The starting design is an antibody Fv, a heavy and a light variable domain, and it has no reliably predicted way of sitting on its target, a polymerase nucleotidyl transferase domain-containing protein from Spirochaetota. Every complex here is a model, and every binding outcome is a prediction drawn from such models.

Target: MESANEIMNTILENKDRIKQYGVRKIGIFGSYARGEQNADSDVDLVAEFEDGAKNFDSYMELCFFLEEILHKKVDVLTPEGIDPLMKPGIEKETMYERL

Starting design: VH: QVQLQQSGPGLVKPSGTLSLTCAVSGASSGEILVVSWVRQSPGRGLEWIGGIYQRGLAVYSPSLKSRVTMSVDQPKNQFSLHLTSVTAADTAVYYCARSLYADHYWGQGTLVTVSS VL: DIQLTQSPSSLSVSVGDRVTITCRASQAINTNLAWYQQKPGKAPKLLLYAASNLHSGVPSRFSGSGSGTDFTLTISSLQPEDFATYYCQHDDIVRFFGGGTKVEIK

Numbering is sequential along each chain. Binder residues are marked heavy or light, and unmarked residues belong to the target. Each round is compared with the current lead, the best design so far.

Would heavy L100G, in CDR-H3, be a gain or a loss for predicted binding?

Result: Neither one. The glycine variant does settle into a pose, with its backbone hydrogen-bonded to D57, but it fares about the same. The starting design remains the current lead.

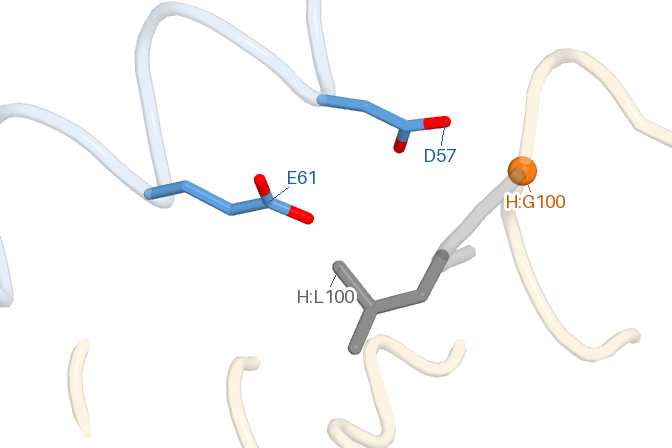
Heavy L100G near D57 and E61, with the old side chain gray, the new one orange and target residues blue. In every panel, a dashed line is a polar contact in that particular model; the discussion ignores those that don't recur across predictions.

Which label suits light D91I, in CDR-L3: beneficial, detrimental or neutral?

Result: Detrimental, the prediction says. A charged side chain becomes a hydrophobic one, but neither design has a dependable pose, so contacts cannot explain the decline. The replacement is dropped.

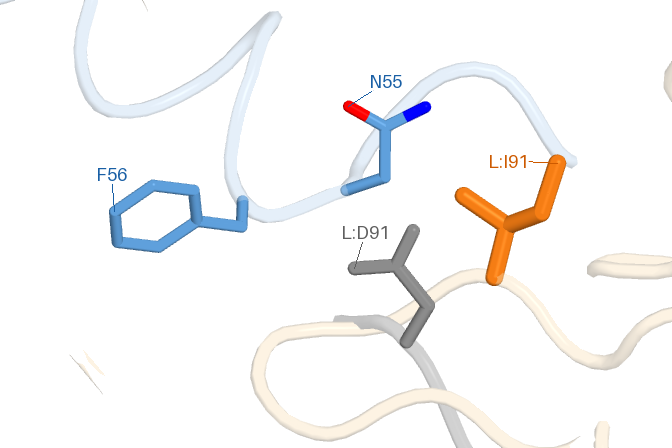
Light D91I near N55 and F56.

Does heavy S99R, in CDR-H3, represent an improvement in predicted binding?

Result: No, a regression. The long, positive arginine leaves the pose as uncertain as before, and no contact can be blamed. Serine stays.

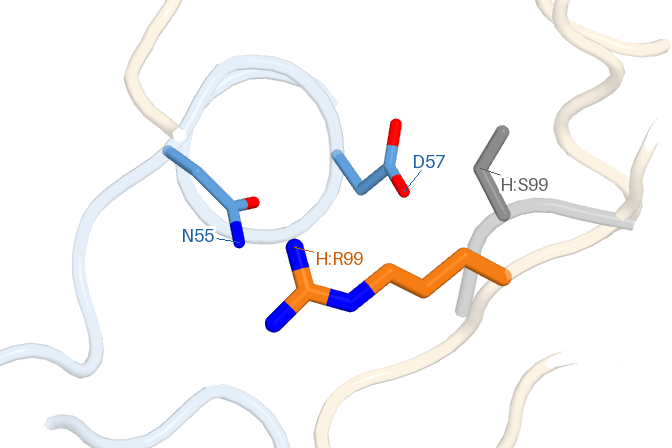
Heavy S99R near N55 and D57, with the old binder laid onto the new pose.

Would heavy Y53E, in CDR-H2, tighten or loosen the modelled grip?

Result: Tighten it. The binder now has a defined pose, with the glutamate resting against M60 on a target helix. Removing the bulky ring may help, though there are no trustworthy earlier contacts to compare. This becomes the current lead.

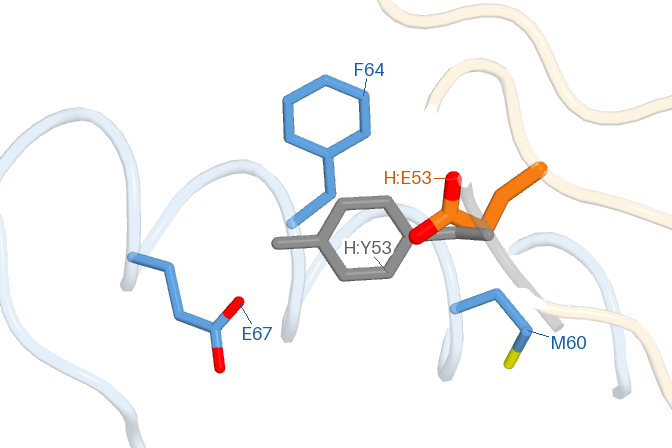
Heavy Y53E near M60, F64 and E67.

Would light D92E, in CDR-L3, make the binder better?

Result: Probably not; its predicted binding looks worse. Aspartate forms a salt bridge with K54 and a backbone-to-backbone hydrogen bond with F56. Glutamate keeps the backbone bond but loses the bridge, suggesting that one extra carbon misplaces the charge. Aspartate stays.

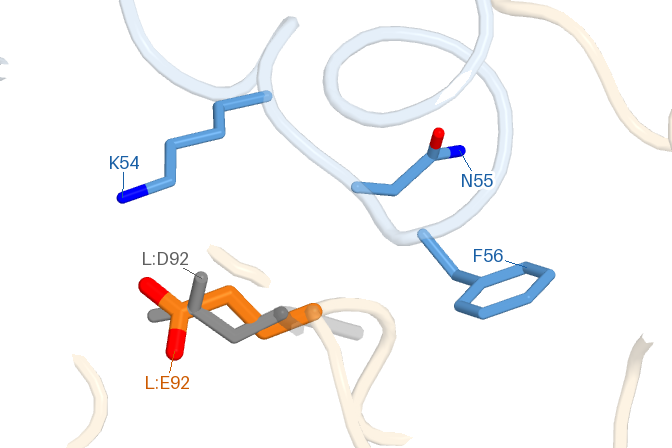
Light D92E near K54, N55 and F56.

Would heavy G30D, in CDR-H1, be a gain or a loss in the model?

Result: Neither one. Both residues hydrogen-bond to R17 through their backbone, and the added carboxylate makes no salt bridge with that arginine. The current lead is unchanged.

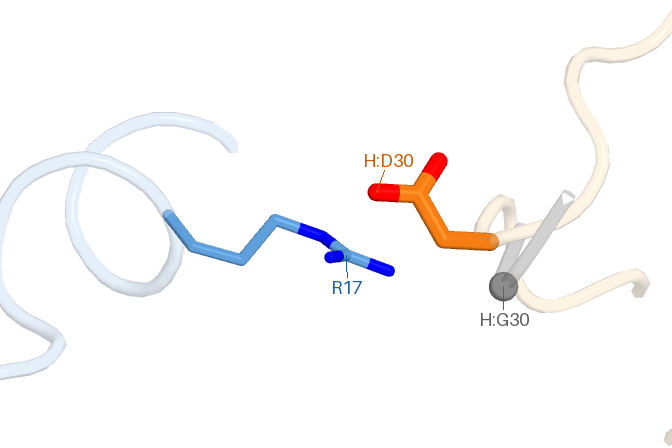
Heavy G30D near R17.

Is heavy E53N, in CDR-H2, beneficial, detrimental or neutral?

Result: Beneficial, by a large predicted margin. Where glutamate lay against M60, asparagine hydrogen-bonds to the M60 backbone and packs against F64. A short, neutral amide can donate a hydrogen bond, and it plausibly suits this hydrophobic patch better than a charge does.

The wider interface changes too. Heavy L57 meets C63, while light N32 and light D91 hydrogen-bond to the backbones of K54 and F56 respectively. Heavy G30 lets go of R17, heavy I32 of F65, and heavy V34 of D57. This variant becomes the current lead.

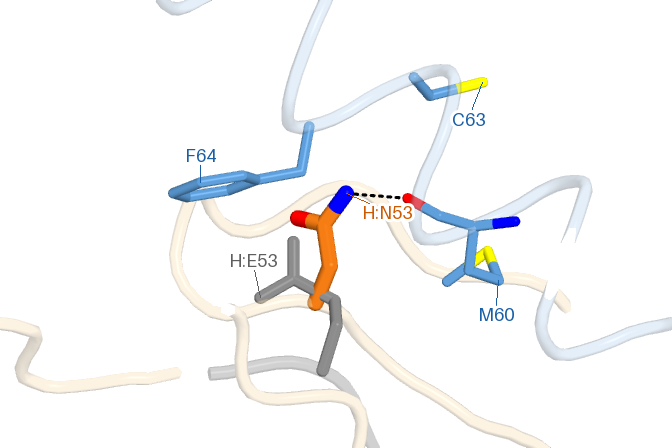
Heavy E53N near M60, C63 and F64.

Does heavy G51H, in CDR-H2, improve predicted binding?

Result: No, a large regression. Glycine only grazes F56 and M60, whereas histidine packs against F56, D57 and E61 and hydrogen-bonds to both acids. But the pose shifts. Although heavy L100 reaches D57, heavy I32 and heavy Q54 leave F64, and heavy V34 leaves M60. The ring seems to win its contacts by displacing more valuable packing, and glycine stays.

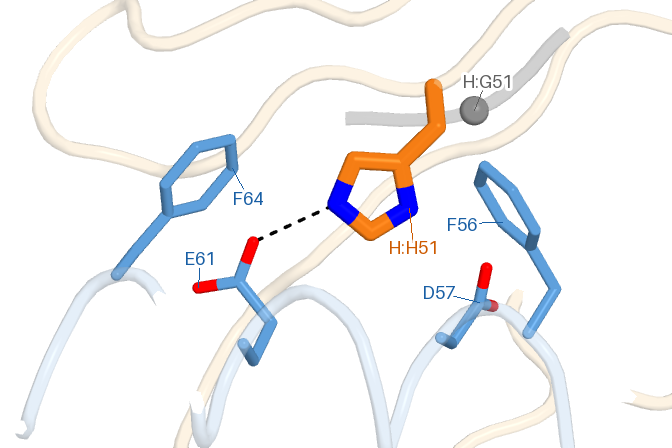
Heavy G51H near F56, D57, E61 and F64, with the old binder laid onto the new pose.

Would heavy Q54N + heavy R55K, both in CDR-H2, tighten or loosen the grip?

Result: Tighten it, according to the model. The shorter asparagine largely withdraws from F64. Lysine keeps arginine's packing against F64, E67 and E68 and its salt bridge with E68, but loses the bridge with E67. Elsewhere, heavy L100 gains packing against D57. These contacts do not clearly explain the gain, and neither replacement can be credited alone. Both enter the current lead.

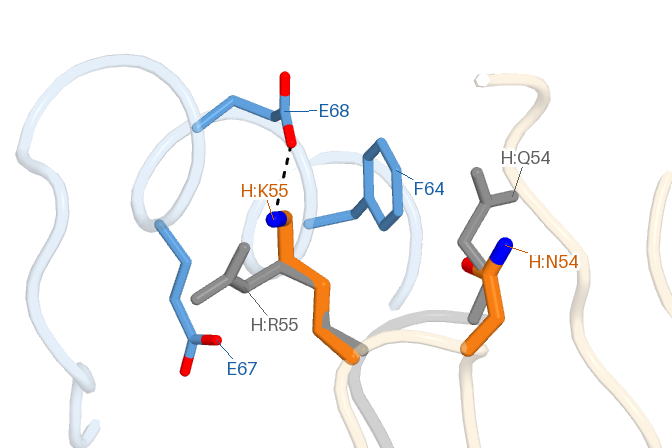
Heavy Q54N + heavy R55K near F64, E67 and E68.

Would light N32K + light D92S, in CDR-L1 and CDR-L3, make the binder better?

Result: Probably not; the prediction is far worse, with no dependable pose. The asparagine bonded to the K54 backbone and the aspartate paired with its charge are both gone, and a new positive charge near that lysine may add repulsion. The blame cannot be divided, and both replacements are dropped.

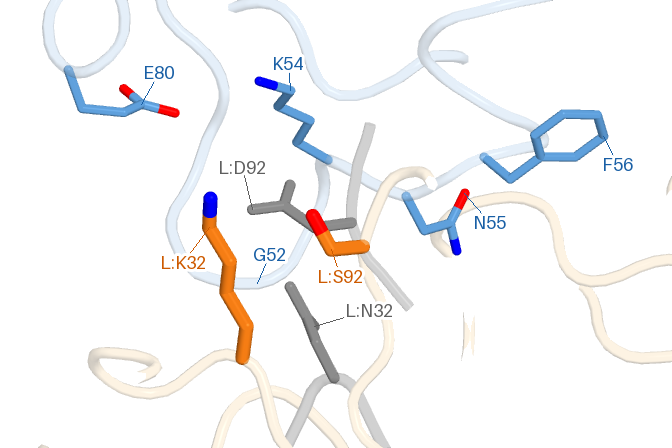
Light N32K + light D92S near G52, K54, N55, F56 and E80.

Would heavy S99R be a gain or a loss when made in the current lead?

Result: Neither one, as predicted this time. Serine only brushes F56 and D57, while arginine packs against D57. Heavy N53 recovers its M60 backbone bond and F64 packing, both absent from the current lead, and heavy V59 meets M60. However, heavy L100 loses D57 and E61, and heavy Y101 loses its backbone bond to D57. The exchanges appear to cancel, so serine stays. The same replacement can fare differently in a different background.

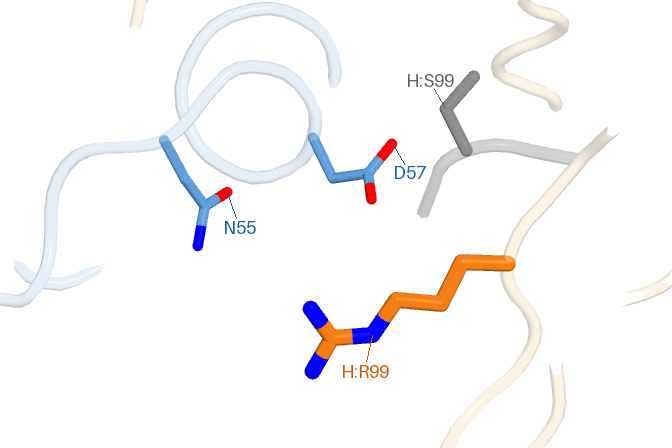
Heavy S99R near N55 and D57, with the old binder laid onto the new pose.

Which label fits heavy G51Y, in CDR-H2: beneficial, detrimental or neutral?

Result: Detrimental, and strongly so in the model. No reliable pose survives. Together with the histidine result, this suggests that the space beside F56 and M60 has no room for a ring. Glycine is kept.

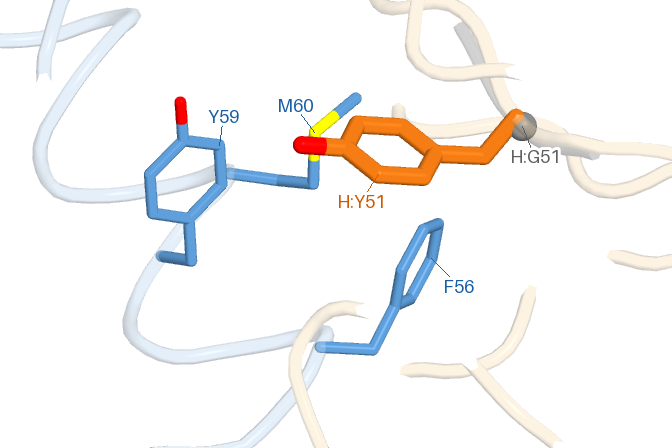
Heavy G51Y near F56, Y59 and M60, with the variant laid onto the earlier design's pose.

Does light D91L + light I93V, both in CDR-L3, represent an improvement?

Result: No, a large predicted regression, and the pose becomes uncertain. In the current lead, the aspartate packs against N55 and hydrogen-bonds to the F56 backbone, while the isoleucine lies against K54 and Y59. Leucine's side chain cannot make that bond, and valine has less reach. Either could matter, and neither is kept.

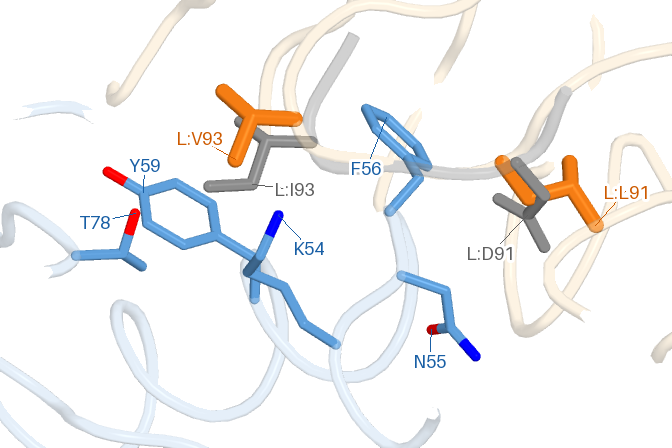
Light D91L + light I93V near K54, N55, F56, Y59 and T78, with the variant laid onto the earlier design's pose.

Would light D91K, in CDR-L3, tighten or loosen the predicted grip?

Result: Loosen it greatly, leaving no settled pose. Lysine, like isoleucine and leucine, cannot accept a hydrogen bond with its side chain. The likely common thread is the loss of a short acceptor facing the F56 backbone. Aspartate stays.

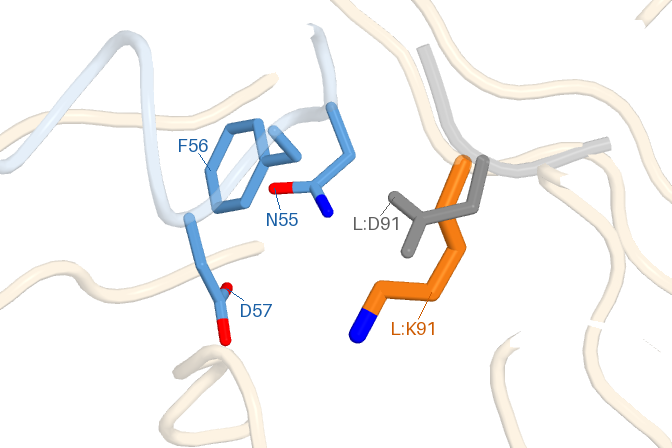
Light D91K near N55, F56 and D57, with the variant laid onto the earlier design's pose.

Would heavy S99I, in CDR-H3, make the binder better?

Result: Probably not; it looks far worse in the model, which no longer places the binder reliably. Serine's slight contact with F56 and D57 does not explain this. Since arginine is tolerated in this background, branching or lost polarity is a likelier cause than size alone. The replacement is dropped.

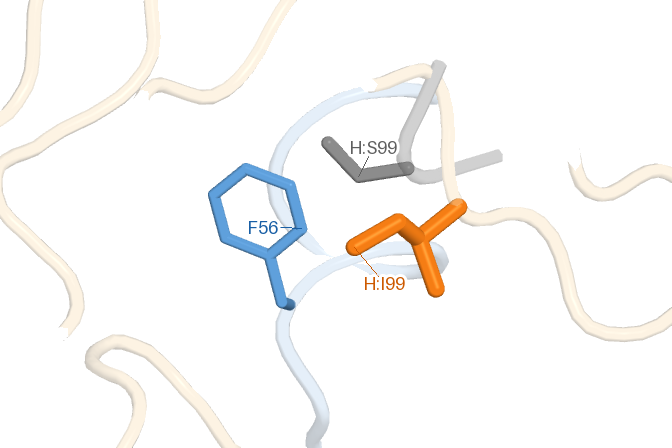
Heavy S99I near F56, with the variant laid onto the earlier design's pose.

Would heavy I32G, in CDR-H1, be a gain or a loss for predicted binding?

Result: A loss, and a large one. Isoleucine packs against E61 and F64, whereas glycine scarcely reaches F64. Lost hydrophobic cover is the likely cause, perhaps along with a floppier loop. Isoleucine stays.

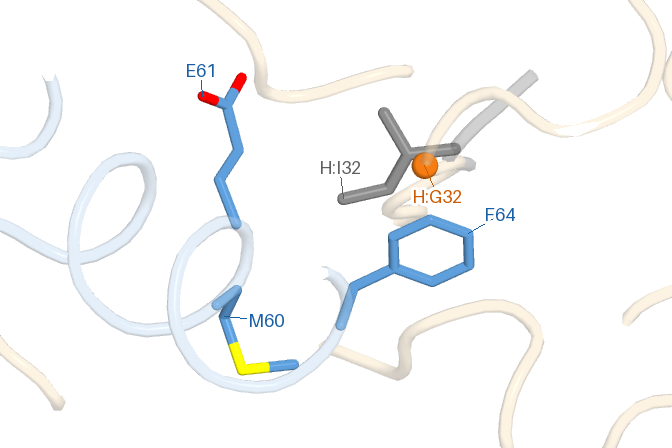
Heavy I32G near M60, E61 and F64.

The best design overall is the one from round nine, carrying heavy Y53N + heavy Q54N + heavy R55K relative to the start. Its predicted binding is far better, and its interface is modelled with confidence.

Final design: VH: QVQLQQSGPGLVKPSGTLSLTCAVSGASSGEILVVSWVRQSPGRGLEWIGGINNKGLAVYSPSLKSRVTMSVDQPKNQFSLHLTSVTAADTAVYYCARSLYADHYWGQGTLVTVSS VL: DIQLTQSPSSLSVSVGDRVTITCRASQAINTNLAWYQQKPGKAPKLLLYAASNLHSGVPSRFSGSGSGTDFTLTISSLQPEDFATYYCQHDDIVRFFGGGTKVEIK

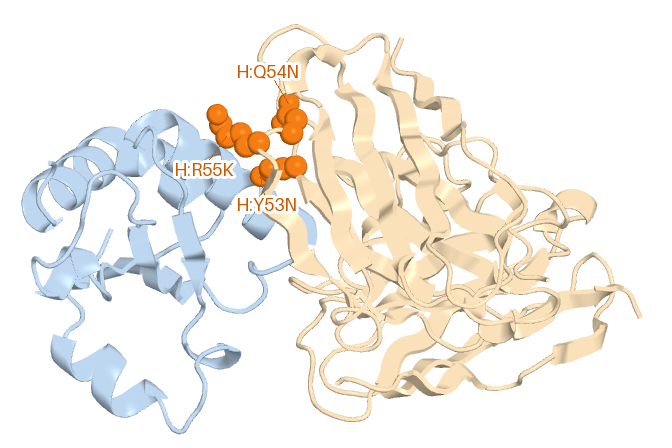
The whole final complex, with the target pale blue, the binder pale orange and side chains that differ from the start as orange spheres.

So what does this target want? Along its helical face, the predictions favor hydrophobic cover: heavy V34, heavy W48 and heavy V59 on F56, heavy V34 and heavy L57 on M60, and heavy I32 on F64. They favor a short, neutral amide at heavy 53 beside M60, and heavy N54 together with heavy K55, whose charge meets E68. D57 is held by heavy L100 packing, the heavy Y101 backbone and a salt bridge from light R95.

Around K54, N55 and F56, they favor precisely placed polar groups: light N32 and light D91 for backbone hydrogen bonds, and light D92 for the K54 salt bridge, with light I93 packing alongside.

They argue against rings at heavy 51, isoleucine at heavy 99, stripping the side chain from heavy 32, lengthening the acid at light 92, and hydrophobic or positive replacements at light 91. In these models, a new contact is worth little if it displaces the packing around it.